# Mutating a nanobody against a DUF2922 domain protein from Anaerosphaera

Target: MENAKSLELELSDVNEKVLKLSMFDPKDDIAREDIVNFEQAIVSSNVFLGPTGNIKEVSKAYIKEINIKEIL

Starting nanobody: QVKLEESGGGSVQTGGSLRLTCAASGRTRSIGYVGWFRQAPGKEREFVSGIQWRASGTGYADSVKGRFTISRDNAKNTVDLQMNSLKPEDTAIYYCAASQLDYAGELQSLYKYWGQGTQVTVSS

Predicted starting complex, target first:
Amino acid sequence: MENAKSLELELSDVNEKVLKLSMFDPKDDIAREDIVNFEQAIVSSNVFLGPTGNIKEVSKAYIKEINIKEIL
Amino acid sequence: QVKLEESGGGSVQTGGSLRLTCAASGRTRSIGYVGWFRQAPGKEREFVSGIQWRASGTGYADSVKGRFTISRDNAKNTVDLQMNSLKPEDTAIYYCAASQLDYAGELQSLYKYWGQGTQVTVSS
Repeated sequence: MENAKSLELELSDVNEKVLKLSMFDPKDDIAREDIVNFEQAIVSSNVFLGPTGNIKEVSKAYIKEINIKEIL
Repeated sequence: QVKLEESGGGSVQTGGSLRLTCAASGRTRSIGYVGWFRQAPGKEREFVSGIQWRASGTGYADSVKGRFTISRDNAKNTVDLQMNSLKPEDTAIYYCAASQLDYAGELQSLYKYWGQGTQVTVSS
């Protein structure tokens, strides 16, 4: 059981295949410009290789937050 | 703020074994992936092995496959590297590093937190 907050990213390659990536404990005020900057850095540097080619974009980004209240 | 401390380094003869431990403290909820890197004298720092903190994925450099085993203990906040069949070429300073990403692999720029390193020396 874990209380966790993560930034969930889907990175699409040039053939539309998706690489999923999670960043744990993201900053509290993630905004659209943070995602755009991350995308530009990834695309320009090719640090991630997609399932079938180079990453072309971040096609989805969202915050996932799980809160667990333990009764026993 | 995550603090990483390596231990278990030392000197052994060729064919020997060592077990390195990386202890994480501080804001450990930030950890997604832990990697071991090493730097031999006169060489660039290179990836050795990595492990996902919250899943089962592991990775190894070709030069250590079959000889080194990475494992983790989330209760103790530790990652161990069991190094068997050691060779003189394994002589290096070994660094523990952590990323907030759930996968960072050999990409050193993705690791935000670094330990100070522990010396491993393998004599012939």

The site centers on the target's L21–F24 strand and the loop residues D25, V47 and F48. The nanobody's CDR3 runs along the strand, with Q100 and D102 making backbone hydrogen bonds to it and L101 resting on L21 and M23. From CDR1, R27, R29 and S30 surround the target's D25.

All structures and outcomes here are computed predictions, untested by experiment. Numbering is sequential along each chain, and mutations are always in the nanobody. The incumbent is the best design so far, and each candidate is built on it.

## 1. R29→Y/G32→P/D102→Y

Let's talk about R29→Y/G32→P/D102→Y. It is predicted to hurt binding badly, and no reliable pose emerges. The mutations remove R29's salt bridge to the target's D25, stiffen CDR1, and put a ring where D102 lies against the target's S22 and F24. Any of these could be responsible.

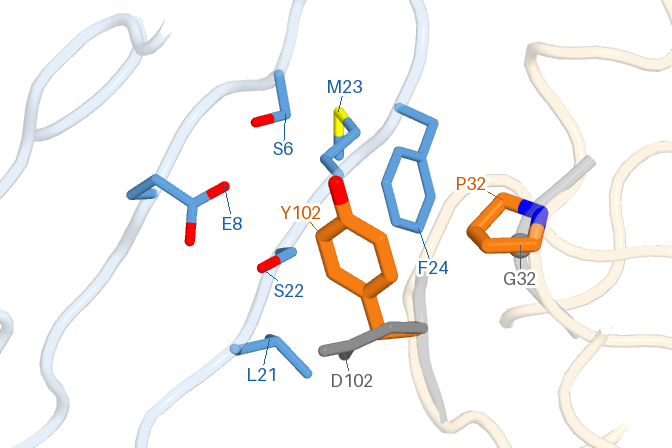
D102→Y and G32→P overlaid on the earlier pose near S22 and F24, with old side chains gray, new ones orange and target residues blue. Only one of the repeated predictions is pictured each time, with dashes for its possible hydrogen bonds; the description keeps to bonds found in a majority of the models.

## 2. R29→T/I31→L/G32→D/L110→H

R29→T/I31→L/G32→D/L110→H gets flagged for a large predicted affinity loss. The binding mode becomes uncertain, so I can only reason from the old contacts. Threonine cannot replace the salt bridge to D25, and histidine is a more polar partner than leucine for the target's F48.

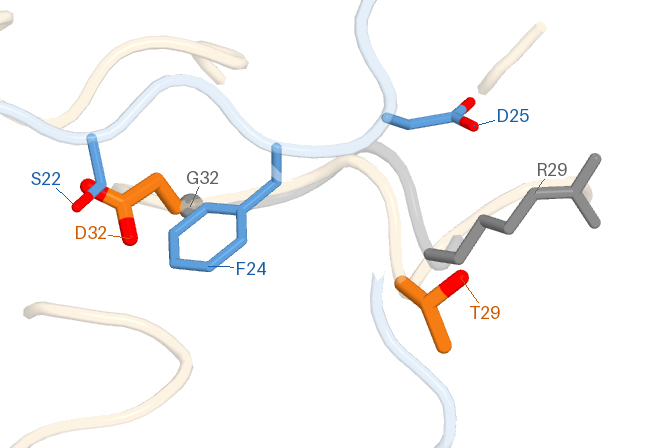
R29→T and G32→D overlaid on the earlier pose near the target's F24 and D25.

## 3. R27→Y/G32→Y/Q100→I

For R27→Y/G32→Y/Q100→I, predicted affinity is far lower than the incumbent's, with no convincing placement. R27's charge pairing with D25 is gone, and isoleucine cannot hydrogen-bond through its side chain to the target's backbone as glutamine can.

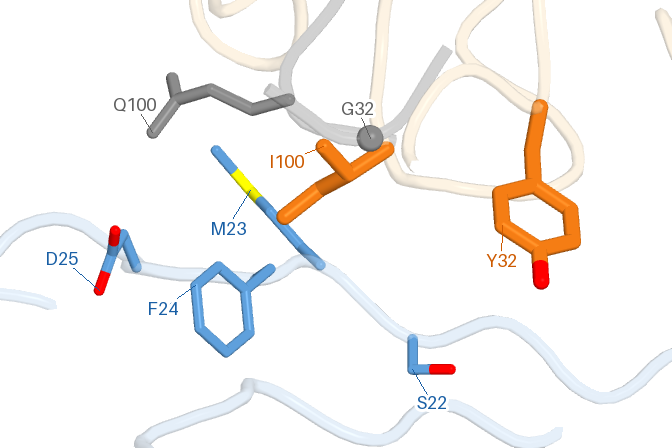
Q100→I and G32→Y beside the target's S22–D25 stretch.

## 4. R27→Q/I31→L/L107→W

R27→Q/I31→L/L107→W comes out as likely looser than the incumbent in the prediction. W107 still leans on the target's V47, and L31 grazes F24 as isoleucine did. Q27, however, no longer holds D25, making the lost salt bridge my main suspect.

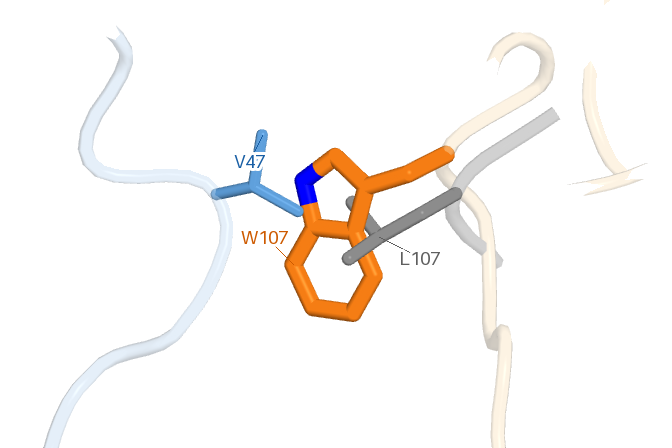
L107→W next to the target's V47.

## 5. S30→R/G32→W/L107→F

When S30→R/G32→W/L107→F goes into the incumbent, modelled binding weakens sharply and the pose is unreliable. Arginine might seem a natural partner for D25, but S30 already hydrogen-bonds there with a tiny side chain. Together with tryptophan at 32, it may overcrowd CDR1.

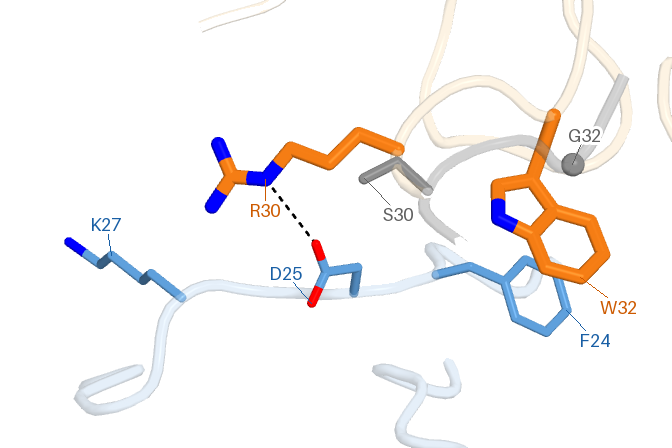
S30→R and G32→W near the target's F24, D25 and K27.

## 6. S30→L/R54→Y/D102→Y

Take S30→L/R54→Y/D102→Y next. It is predicted to hurt binding severely, leaving no trustworthy complex. Leucine lacks the hydroxyl that S30 offers D25, while R54 and D102, both of which touch the target's F24, become bulky rings.

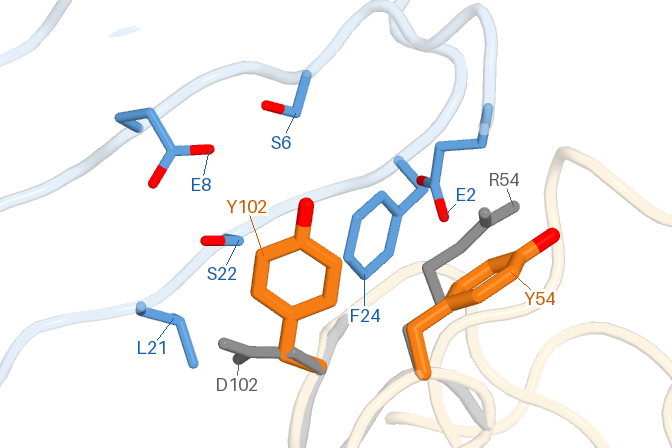
D102→Y and R54→Y overlaid on the earlier pose near the target's S22 and F24.

## 7. S30→V/I31→D/L110→E

The flag on S30→V/I31→D/L110→E is a steep predicted drop in affinity. There is no dependable pose to inspect, but the chemistry looks unfavorable. Valine removes the hydroxyl, D31 brings negative charge near the acidic D25, and E110 puts a charge where leucine covered the target's F48.

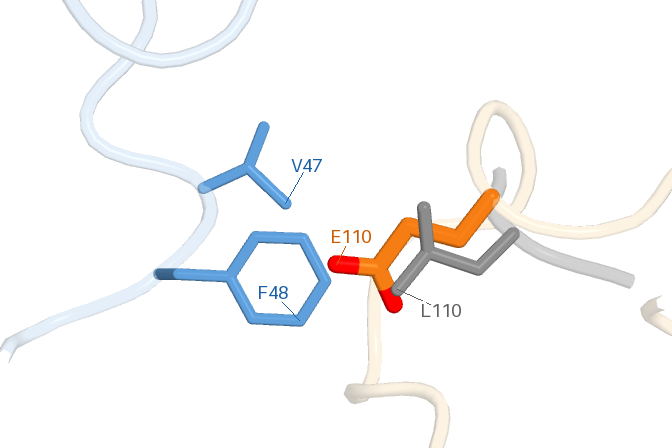
L110→E beside the target's V47 and F48.

## 8. R29→M/S30→N/I31→Y

With R29→M/S30→N/I31→Y, computed affinity is much lower than the incumbent's, and the docking is again uncertain. Methionine has no charge for D25, and asparagine may not reproduce serine's hydrogen-bond geometry.

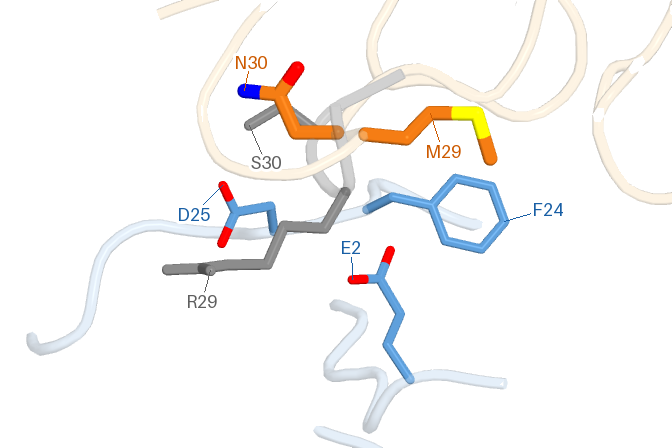
R29→M and S30→N near the target's E2, F24 and D25.

## 9. L101→F

L101→F is predicted to bind more tightly than the incumbent, and takes its place. Phenylalanine keeps leucine's contacts with the target's L21 and M23 and also reaches F38, on a helix. The neighboring Q100 now settles against M23.

This is a single mutation, so the credit is clear. My reading is that the larger ring fills this hydrophobic patch more completely.

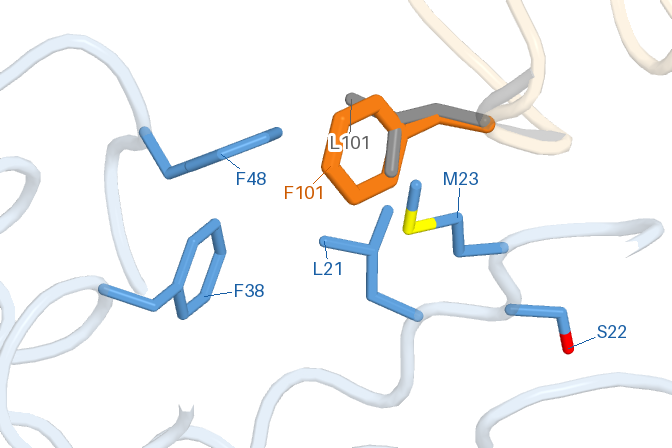
L101→F among the target's L21, M23, F38 and F48.

## 10. A55→G/D102→S/G105→Y/L107→G

Introducing A55→G/D102→S/G105→Y/L107→G improves modelled binding, and all four mutations carry forward. S102 keeps the hydrogen bonds to the target's S22 backbone but gives up touching F24. G107 only brushes V47, and positions 55 and 105 have no lasting contact before or after.

Meanwhile, F101 gains the target's F48. Smaller side chains may let CDR3 seat better, though no mutation is isolated here.

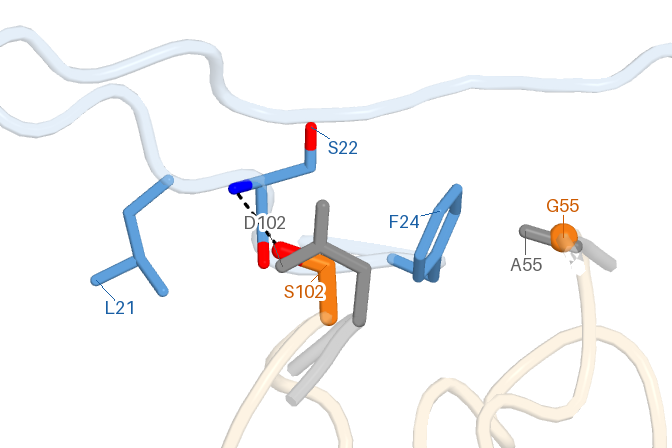
D102→S and A55→G, shown with the target's L21, S22 and F24.

## 11. R29→I/G32→D/S102→T/Y103→K

Now for R29→I/G32→D/S102→T/Y103→K. It is predicted to hurt binding heavily, with no credible pose. Lysine replaces a ring that rests on the target's L21, threonine adds a branch beside the strand, and the R29 salt bridge disappears. Every candidate that replaces G32 has fared this way, though always with other mutations present.

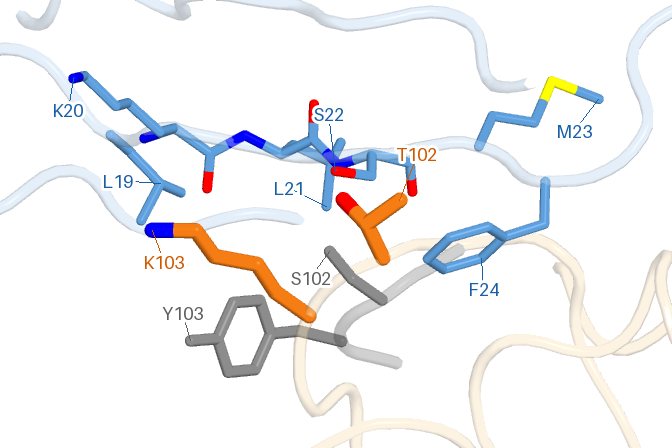
Y103→K and S102→T overlaid on the earlier pose along the target's L19–F24 stretch.

## 12. R29→Y/Q52→E/E106→N

R29→Y/Q52→E/E106→N earns a flag for a predicted affinity gain and becomes the incumbent. Y29 loses the salt bridge but stays against D25, while R27 now pairs with the target's E2 as well as D25. Neither 52 nor 106 makes a persistent contact, so the contacts don't explain any part they play.

The charge at 29 is evidently dispensable in this background. That suggests candidate 1, which also had R29→Y, suffered from its other mutations.

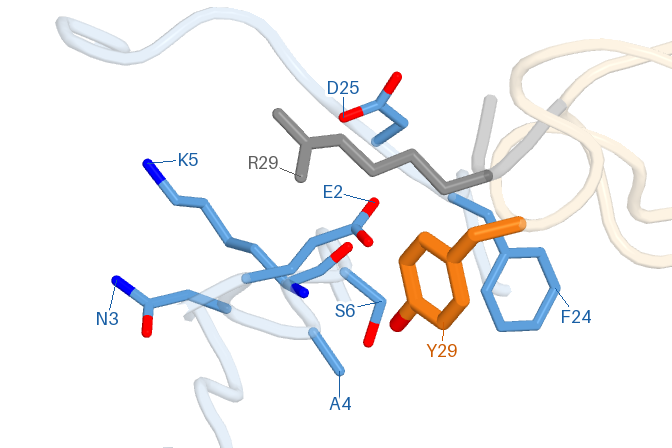
R29→Y near the target's E2, F24 and D25.

## 13. R27→Q/S30→T/S102→G/Y103→F

R27→Q/S30→T/S102→G/Y103→F has far lower predicted affinity than the incumbent and no settled pose. The swaps look mild, but glutamine cannot form R27's salt bridges to E2 and D25, and with Y29 there is no second arginine to fall back on. Glycine at 102 may also loosen the pairing with the target's strand.

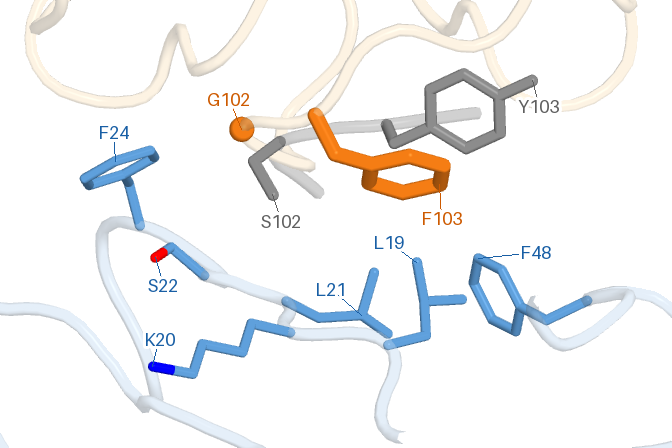
S102→G and Y103→F near the target's L21, S22 and F48.

## 14. F101→L

The reversion F101→L is likely looser than the incumbent, according to the prediction. Leucine touches the target's L21, M23 and even F38 here, but misses F48. Q100 also loses its packing on M23. Y103 picks up F48, apparently without making up the difference, so phenylalanine is favored at 101 in both backgrounds.

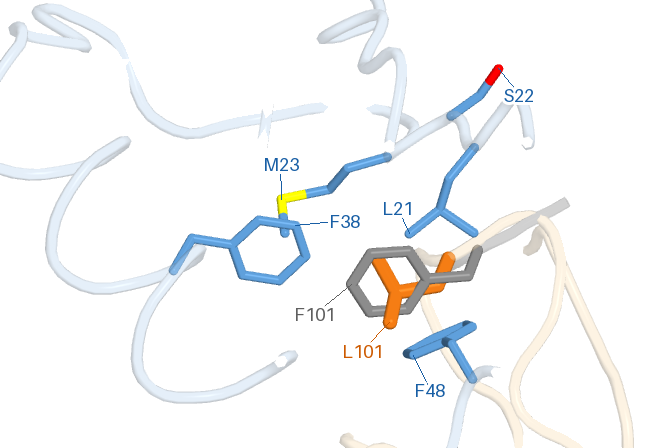
F101→L facing the target's L21, M23, F38 and F48.

## 15. Q100→Y

When Q100→Y is introduced, predicted binding weakens drastically. Tyrosine still packs on M23 and keeps the main-chain hydrogen bond to F24. What goes is glutamine's side-chain bonding to the backbone of the target's F24 and D25, along with S30's hydrogen bond to D25.

I infer that the amide anchors this polar network, which also fits the result with isoleucine in candidate 3.

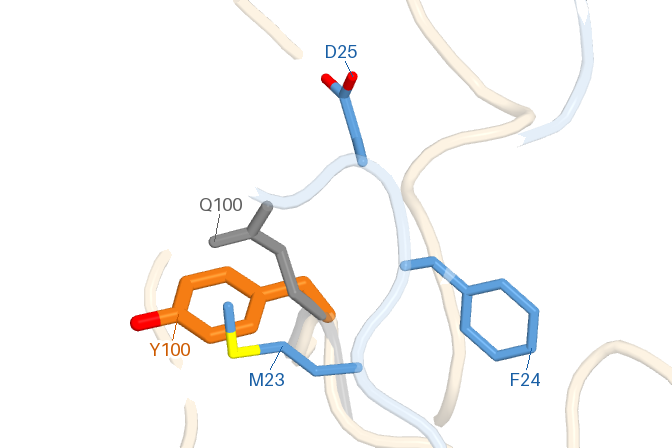
Q100→Y beside the target's M23, F24 and D25.

## 16. G57→S/F101→L/S102→D/N106→G

Consider G57→S/F101→L/S102→D/N106→G. It is predicted to hurt binding greatly. L101 reaches neither F38 nor F48, Q100 leaves M23, and R27 loses E2. Positions 57 and 106 still make no regular contact.

D102 adds a hydrogen bond to S22 and regains F24, but extra contacts don't guarantee a better design. The drop exceeds that of F101→L alone, so the other mutations probably contribute.

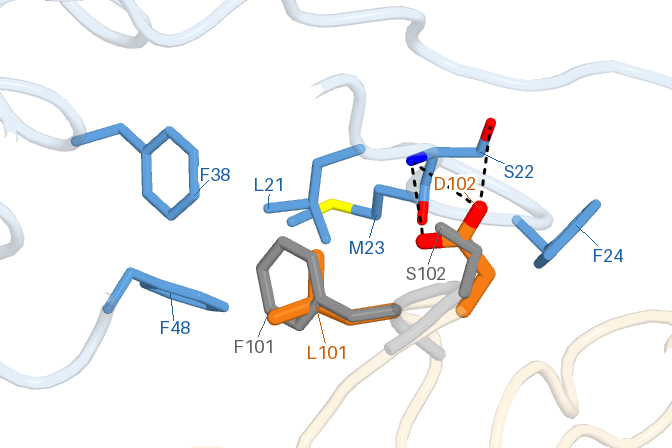
F101→L and S102→D near the target's L21–F24 strand, F38 and F48.

## What this target wants

The best design is candidate 12, with a confidently modelled interface and much stronger predicted binding than the start. It carries R29→Y/Q52→E/A55→G/L101→F/D102→S/G105→Y/E106→N/L107→G.

Final nanobody: QVKLEESGGGSVQTGGSLRLTCAASGRTYSIGYVGWFRQAPGKEREFVSGIEWRGSGTGYADSVKGRFTISRDNAKNTVDLQMNSLKPEDTAIYYCAASQFSYAYNGQSLYKYWGQGTQVTVSS

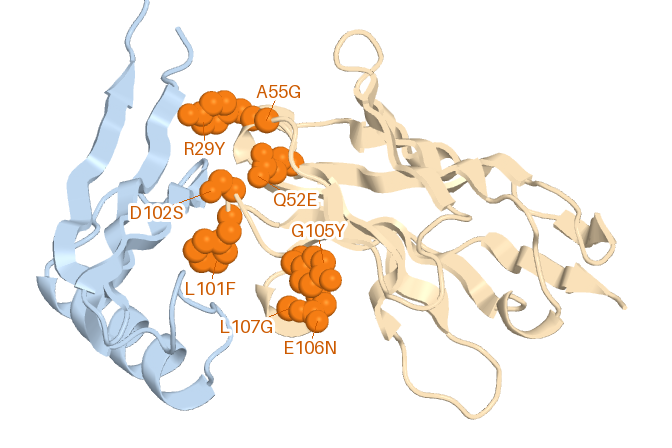
The final complex, with the target pale blue, the nanobody pale orange and side chains that differ from the start as orange spheres.

The predictions favor a CDR3 that pairs with the target's strand and fills the hydrophobic patch beside it. The firmest evidence is for glutamine at 100, bonding to the backbone of F24 and D25, and phenylalanine at 101, against L21, M23, F38 and F48. A small serine at 102 suits the pairing with S22.

In CDR1, they favor a positive R27 for the target's E2 and D25 and the small hydroxyl of S30 for D25, while 29 accepts tyrosine. The nanobody's R54 covers F24, and its hydrophobic L110 covers V47 and F48.

The predictions argue most directly against tyrosine at 100 and leucine at 101. They also discourage replacing R27, S30 or G32, adding a ring at 102, or making 110 polar, although those changes are only ever seen in combination with others.